Substitutions in a minibinder against a Croceibacter atlanticus response regulator

A protein surface that mixes hydrocarbon with charged and polar groups poses two problems at once. A binder must cover the nonpolar side chains closely enough to exclude water, and it must leave the nearby polar groups either solvated or paired. The site considered here, on a two-component system response regulator from Croceibacter atlanticus, was such a surface, with leucine and isoleucine lying among lysines and asparagines. All structures and effects on binding described below were computed with a predictive model, and none was measured.

Target sequence: MTCIIIDDDKTAIDVLTKHCSKIENLYVKRTFLNPKLALKFLNNNKVDFIFLDLHMPKINGYSFINLIATPQKVIITTIDRDSAYRAFEYNCIVDYIEKPYTLERVLQSLRKIEKSISLSKVGNTIHDTHKDLYVELNKKFVKIPVAGIQFIKRHLNGIEIYTTRRSYFIKSSLNKVMQKLSPSMFIRTHQSYIINLTKITNIKNGMVLINQNKIPVSRSYKNHLTSRINIFK

Starting binder, 75 residues: HSEEEEDEEFERLFELFRRIFFRSRRQGGKPGDMINLLDEDQFLKLVKFVEMLQRRGFSYREFLRFLLEEYEEEQ

Computed backbone of the complex, before any changes:
Amino acid sequence: MTCIIIDDDKTAIDVLTKHCSKIENLYVKRTFLNPKLALKFLNNNKVDFIFLDLHMPKINGYSFINLIATPQKVIITTIDRDSAYRAFEYNCIVDYIEKPYTLERVLQSLRKIEKSISLSKVGNTIHDTHKDLYVELNKKFVKIPVAGIQFIKRHLNGIEIYTTRRSYFIKSSLNKVMQKLSPSMFIRTHQSYIINLTKITNIKNGMVLINQNKIPVSRSYKNHLTSRINIFK
Amino acid sequence: HSEEEEDEEFERLFELFRRIFFRSRRQGGKPGDMINLLDEDQFLKLVKFVEMLQRRGFSYREFLRFLLEEYEEEQ
């Protein structure tokens, strides 16, 4: 995912750039202190969204949006939340963030951008890309596609998330990660396991088979599992 | 100050940006590339002009589309 940052305050750009550098698969193509140069860039370059300061000398953020010649998704940044009330008048404005930025708030805005992109693709692409996980690894936030998660295993010092491509080790708990996952797709089968219901290939003898992995189902979870799957007898 | 003075300024700015747009198009520019031909003073005039368009119920994109259609009719 690509973006640009437009703000007449260099310090604000540096803070936001630092947050973005901690997020895997987000690329800040350019930053602009000068809105005219940003408009020239947007006329010749595609980006997925822009970060746009509301208060700039000579041209405010709403006037800037009005000068964009092609449709563009926008996240407004502002020191004054009260000035953001006009944002609902613009369909292209996906979110607004009050300065000073936090990494968590930036991540929330990215989730809104991804949802906005996914909704525009409803007729052409997979509908099940919901609430992808962002996890911290090596001081970076990594996106884990939820549709690719097969199961999650507890370890003594954290959890391991198994996907179709690789596994990820996270210092967290099954309870915490379950709160971030859709209960329509994920269920706890054991004190040490969460599974993706859509990835089950076989169920036998108190076990669930997912991609050659045998995952136990404890007695206390068995009825919950069978109520969630469509068993033809 | 007067409504007639604002209307006169609007018409002058309309013609200014129409001419710059046509020059940009003759050079092979996309509709938005008119901005590339503006100096700083003209850019600030464009900001003001777009605000005047919006008070009259038009968007910048609608203005560019109108000029593009007019240019194509003159070809």

In the starting complex, the binder's third helix laid Phe43, Leu46 and Val50 against target Leu67, which Tyr60 also reached from the fourth helix. Binder Val47 and Leu44 rested on target Ile59 and Lys58, and binder Ile35 on target Lys36 and Leu39. Hydrogen bonds to target Lys36, Asn43 and Asn66 and to the backbone of target Ile68 and Thr70 completed the interface. Each variant carried two substitutions in the binder and was compared with the working design, the best one found up to that point.

F43I+V50F appeared severely detrimental to predicted binding. In the third helix, Phe43 had covered target Lys36, Leu39 and Leu67, with Val50 also on Leu67. The variant could not be placed on the target with confidence, so its contacts were unknown. Shrinking one side chain and enlarging another may have spoiled the fit at either place, and the starting binder remained the working design.

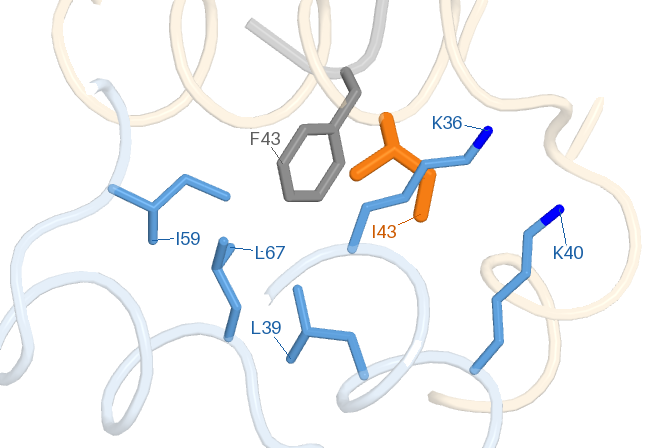
F43I beside target Lys36, Leu39, Lys40, Ile59 and Leu67, with the old side chain in gray, the new one in orange and target residues in blue. Throughout, dashed lines are the polar contacts of just the one model drawn; the text follows the consensus of the predictions, so the two can differ.

Binding to the target under D33H+Y60M was predicted to be greatly impaired, and no reliable complex emerged. Asp33, in the second helix, had only grazed target Asn43 and Asn44, whereas Tyr60 had lain against target Leu67. Replacing that rigid ring with flexible methionine was the likelier cause, although the pair did not separate the effects. The variant was discarded.

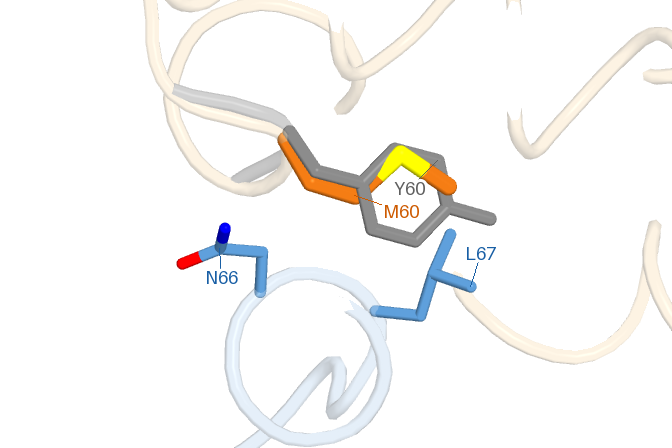
Y60M near target Asn66 and Leu67, with the variant laid onto the earlier design's pose.

Per the model, V50I+E51N probably lowered affinity for the target, and it too gave no dependable binding geometry. Isoleucine added only a methylene group to Val50, which sat on target Leu67, while asparagine shortened and neutralized Glu51, which had brushed target Ser63. Either crowding or the loss of polar reach could have been responsible. Neither substitution was kept.

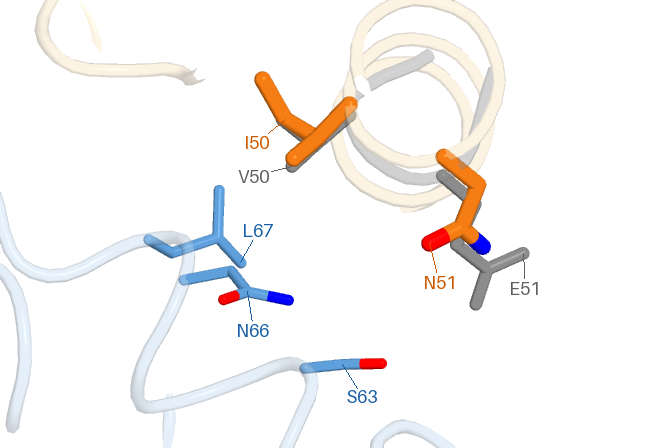
V50I+E51N with target Ser63, Asn66 and Leu67.

Following E40D+Q54R, the complex showed improved predicted binding. Both positions lay in the third helix. Glu40 had made only glancing contact with target Lys36 and Lys58, but the shorter Asp40 formed a salt bridge with Lys36, presumably because its carboxylate was better placed. Arg54 retained the hydrogen bond and packing that glutamine had made with target Asn66, though it came near the like charge of target Arg86. Binder Arg61 also gained contact with target Thr70. The salt bridge offered the simplest explanation, without proving it, and this variant became the working design.

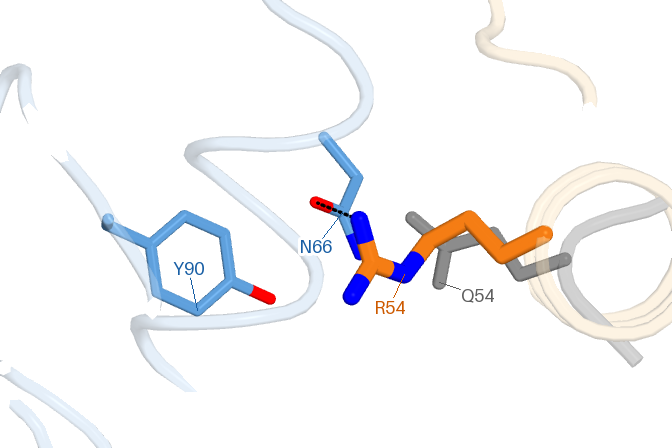
Q54R with target Asn66 and Tyr90.

In this model, L38M+L68Q appeared to leave the binder no better or worse at binding the target, although its position shifted. Residue 38, in the loop before the third helix, hydrogen-bonded to target Lys36 through its backbone, which methionine did as readily as leucine. Residue 68, in the fourth helix, had no persistent target contact in either form. The working design was unchanged.

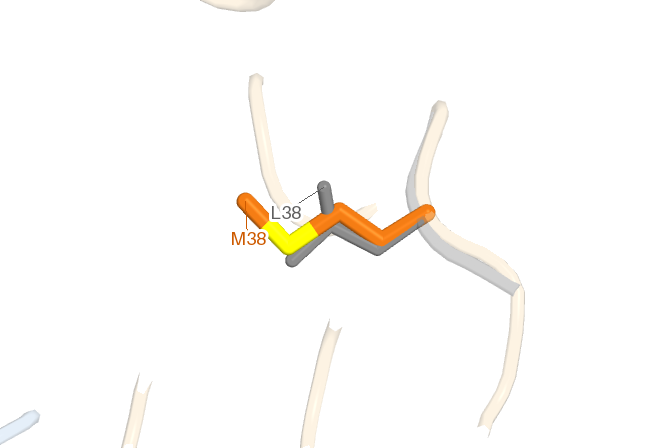
L38M, with the old binder laid onto the new pose and no target residue near enough to be drawn.

R25M+G32E appeared beneficial to predicted binding. Gly32, in the second helix, had offered just a backbone hydrogen bond to target Asn43. As the binder shifted, Glu32 kept that bond and rested its side chain against target Asn43 and Ala69, plausibly filling space that glycine had left empty. Residue 25, in the first helix, stayed clear of the target as arginine or methionine, but an indirect contribution could not be excluded. Both substitutions were carried forward.

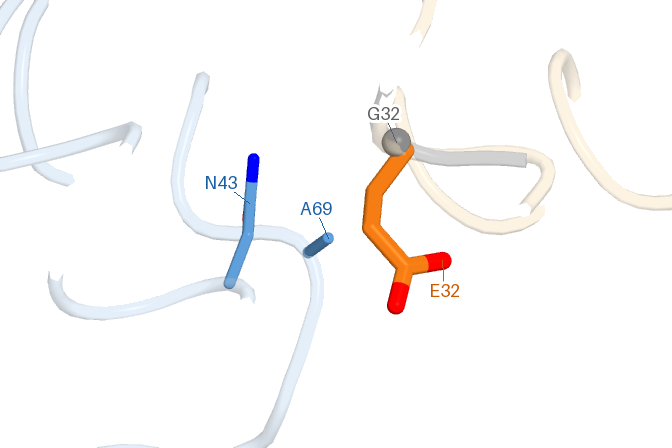
G32E with target Asn43 and Ala69, the old binder laid onto the new pose.

Binding under F43N+F66Y was computed to be greatly impaired, with no trustworthy placement of the binder. Phe43 had by then spanned target Lys36, Leu39, Ile59 and Leu67, and a small polar amide was a poor chemical match for that hydrocarbon surface. Binder Phe66, in the fourth helix, had made no lasting target contact, so suspicion fell mainly on position 43. The pair was dropped.

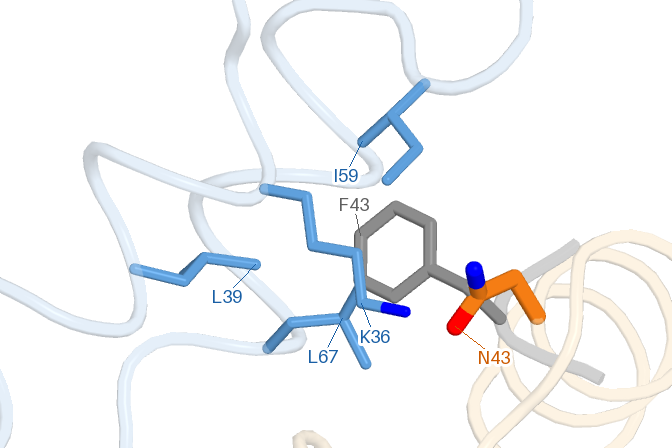
F43N with target Lys36, Leu39, Ile59 and Leu67.

Per the model, E11S+Y60V probably lowered affinity sharply. Residue 11, in the first helix, was out of contact before and after. Val60 still reached target Leu67 and also met Ala69, but the binder moved, and its Phe43 lost hold of target Leu39 and Ile59. Together with the earlier methionine variant, this suggested that nonpolar character was not enough at position 60, and that the tyrosine helped to seat the binder. The working design stood.

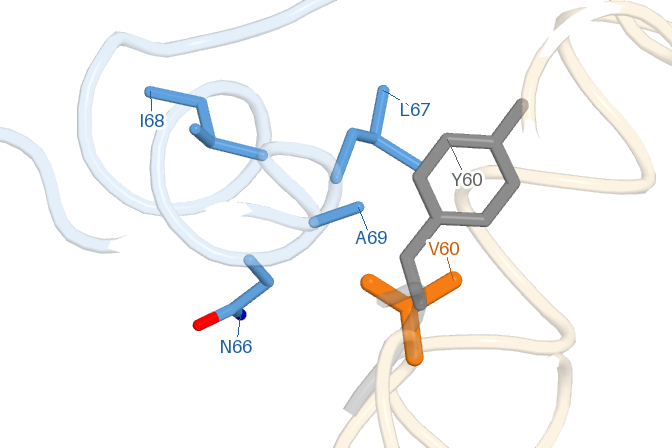
Y60V with target Asn66, Leu67, Ile68 and Ala69.

Following F17H+F21A, the complex showed stronger predicted binding. Both positions lay in the first helix, and neither the old nor the new side chains engaged the target steadily. The binder nevertheless settled differently. Its Ile35 exchanged target Lys40 for Lys36, its Leu64 came to rest on target Ala69, and its Lys30 lost a hydrogen bond to target Asn44. Removing the phenyl rings may have altered how the helices fitted together, but the contacts did not clearly explain the gain. This variant became the working design.

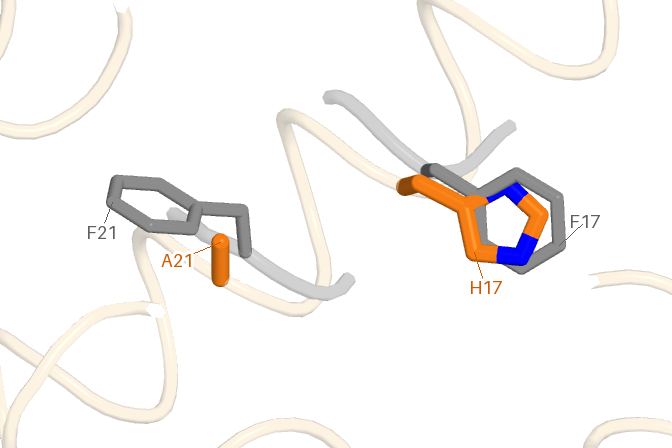
F17H+F21A, with no target residue near enough to be drawn.

In this model, E9L+E62D appeared to leave binding essentially where it had been. These positions, in the first and fourth helices, made no regular contact with the target in either design. A shift brought binder Arg54 close to target Arg86 again, with no evident net cost. The substitutions were not adopted.

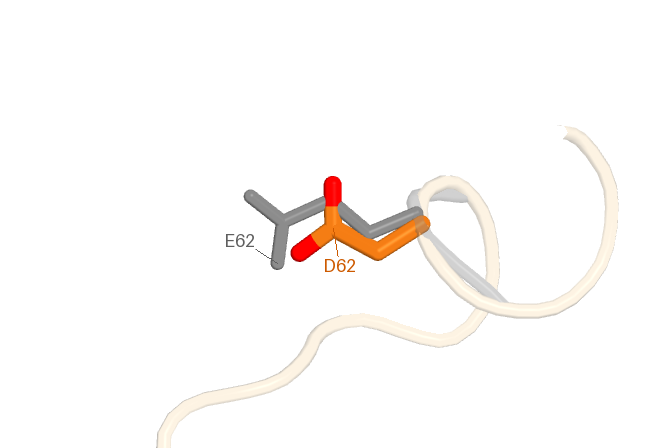
E62D, with no target residue near enough to be drawn.

D33F+E73A appeared inconsequential for predicted binding. Phe33 lay against target Asn43 and Asn44, which aspartate had scarcely reached, while residue 73, in the fourth helix, remained away from the target. The binder moved, and its Ile35 gained target Lys40 but lost Leu39. A phenyl ring on polar amides may have offered little, or the lost leucine contact may have offset it. The working design was retained.

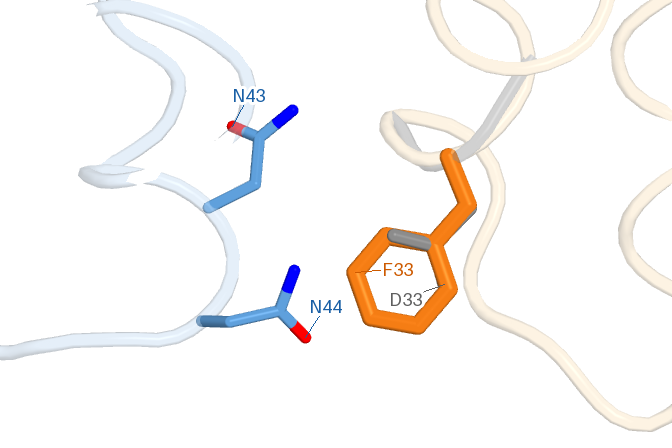
D33F with target Asn43 and Asn44, the old binder laid onto the new pose.

Binding under E32L+L46I was predicted to be badly impaired, and the model found no convincing arrangement of the two proteins. Leucine removed the carboxylate of Glu32 from beside target Asn43 and Ala69. Isoleucine moved the branch point of Leu46 nearer the backbone, possibly disturbing its fit on target Leu67. Both positions were at the interface, so neither could be singled out, and the variant was set aside.

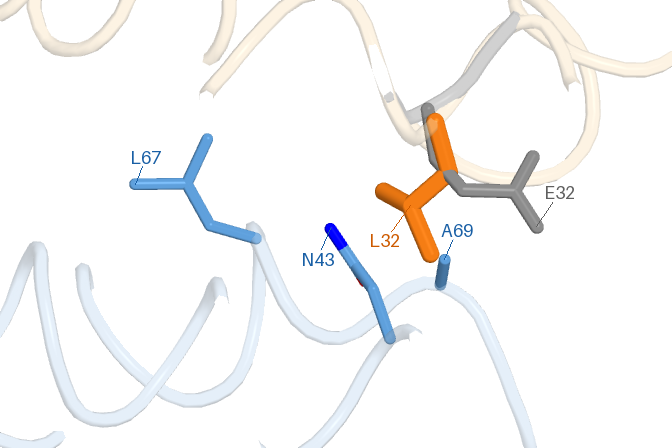
E32L with target Asn43, Leu67 and Ala69, the variant laid onto the earlier design's pose.

Per the model, D39F+L46A probably lowered affinity by a wide margin. In a shifted complex, Ala46 hardly reached target Leu67, which Leu46 had covered. In the preceding loop, Phe39 lost even the faint contact that Asp39 had made with target Lys36. With the isoleucine variant, this suggested that position 46 needed both the length and the shape of leucine, although removing an acid near a lysine could also have mattered. Neither change was kept.

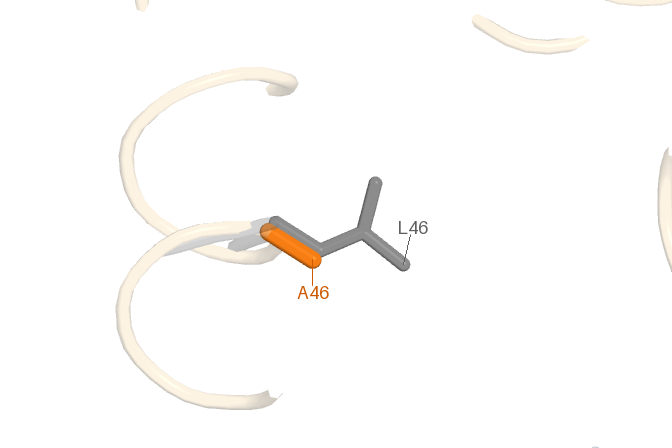
L46A, with the old binder laid onto the new pose and no target residue near enough to be drawn.

Following F43Y+R61F, the complex showed much weaker predicted binding. Tyr43 kept target Lys36 and Leu39 but contacted Leu67 in place of Ile59. Phe61, in the fourth helix, kept the contact Arg61 had made with target Ala69 and added Thr70. However, the binder shifted, and its Arg54 lost both the hydrogen bond and the packing with target Asn66. Either the added hydroxyl or the new ring may have displaced the third helix. The working design stayed as it was.

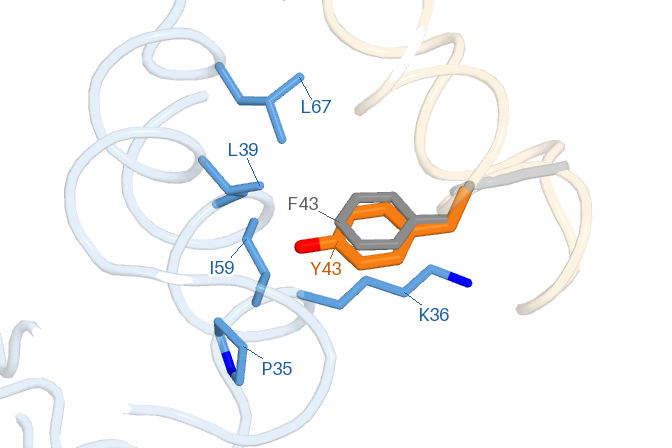
F43Y with target Pro35, Lys36, Leu39, Ile59 and Leu67, the old binder laid onto the new pose.

In this model, V50F+R61K appeared to leave the binder far worse at binding, with no well-defined complex. Val50 had fitted against target Asn66 and Leu67, and Arg61 against target Ala69. Lysine preserved the charge at position 61 but not the flat guanidinium group. Since every enlargement of Val50 had accompanied a loss, crowding there was a reasonable inference. The variant was not pursued.

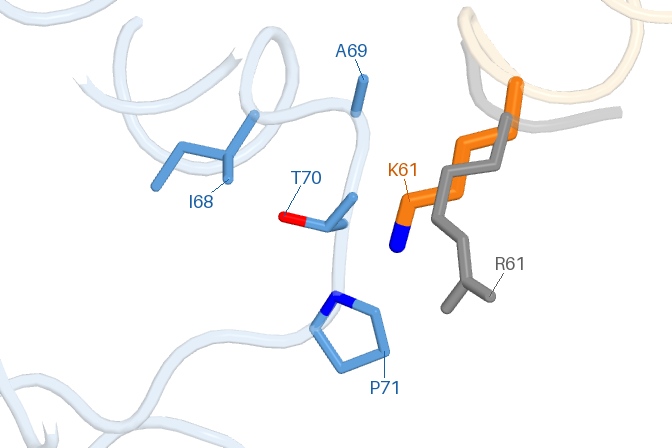
R61K with target Ile68, Ala69, Thr70 and Pro71.

N36D+L38D appeared strongly detrimental to predicted binding. Asn36, in the second helix, had only skimmed target Lys40. Asp36 made a backbone hydrogen bond to target Lys36, while Asp38 lost the one Leu38 had made. In the shifted complex, binder Ile35 left target Lys36, Val47 left target Leu67, and Arg54 lost its hydrogen bond to target Asn66. New contacts from binder Glu3 to target Arg154, including a salt bridge, and from binder Asp7 to target Gln191 did not compensate. Because methionine had been tolerated at position 38, the loop may have needed a nonpolar side chain there. The pair was rejected.

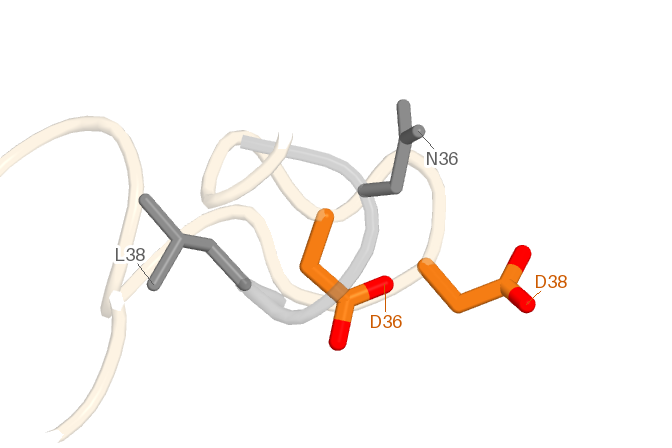
N36D+L38D, with the old binder laid onto the new pose and no target residue near enough to be drawn.

The best design overall therefore carried F17H+F21A+R25M+G32E+E40D+Q54R. It was predicted to bind far better than the starting binder, and its interface was modelled with confidence.

Final binder: HSEEEEDEEFERLFELHRRIAFRSMRQGGKPEDMINLLDDDQFLKLVKFVEMLRRRGFSYREFLRFLLEEYEEEQ

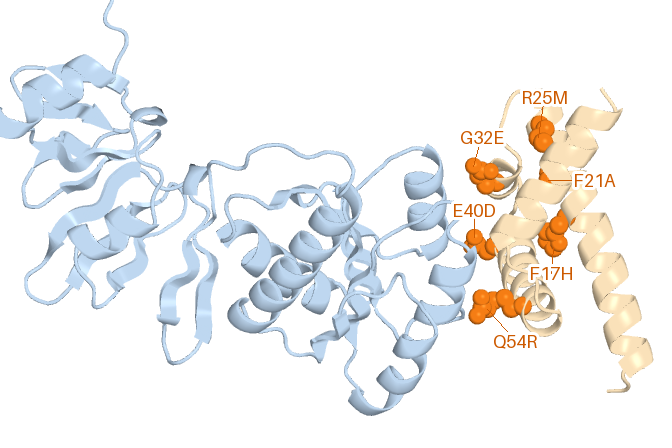
The final complex, with the target in pale blue, the binder in pale orange and side chains that differ from the start as orange spheres.

The predictions favored a closely fitted nonpolar center over target Leu39, Ile59 and Leu67. In the binder this meant phenylalanine at 43, leucine at 46, a small valine at 50 and tyrosine at 60, supported by Ile35, Leu44 and Val47. Around it they favored a short acid at 40 for target Lys36, glutamate at 32 against target Asn43 and Ala69, and a long hydrogen-bond donor at 54 for target Asn66. Binder Glu51 hydrogen-bonded to target Ser63, Lys30 and Leu38 made hydrogen bonds involving backbone groups, and Arg61 and Leu64 covered target Ala69. Smaller residues at 17 and 21, away from the interface, also accompanied a gain.

Because substitutions came in pairs, these preferences remained inferences. The predictions argued against resizing or reshaping residues 43, 46, 50 and 60, even conservatively, against replacing Arg61, and against placing aspartates together at 36 and 38. They also gave no reason to seek new contacts at the edge if these came at the cost of the binder's hold on target Leu39, Ile59, Asn66 and Leu67.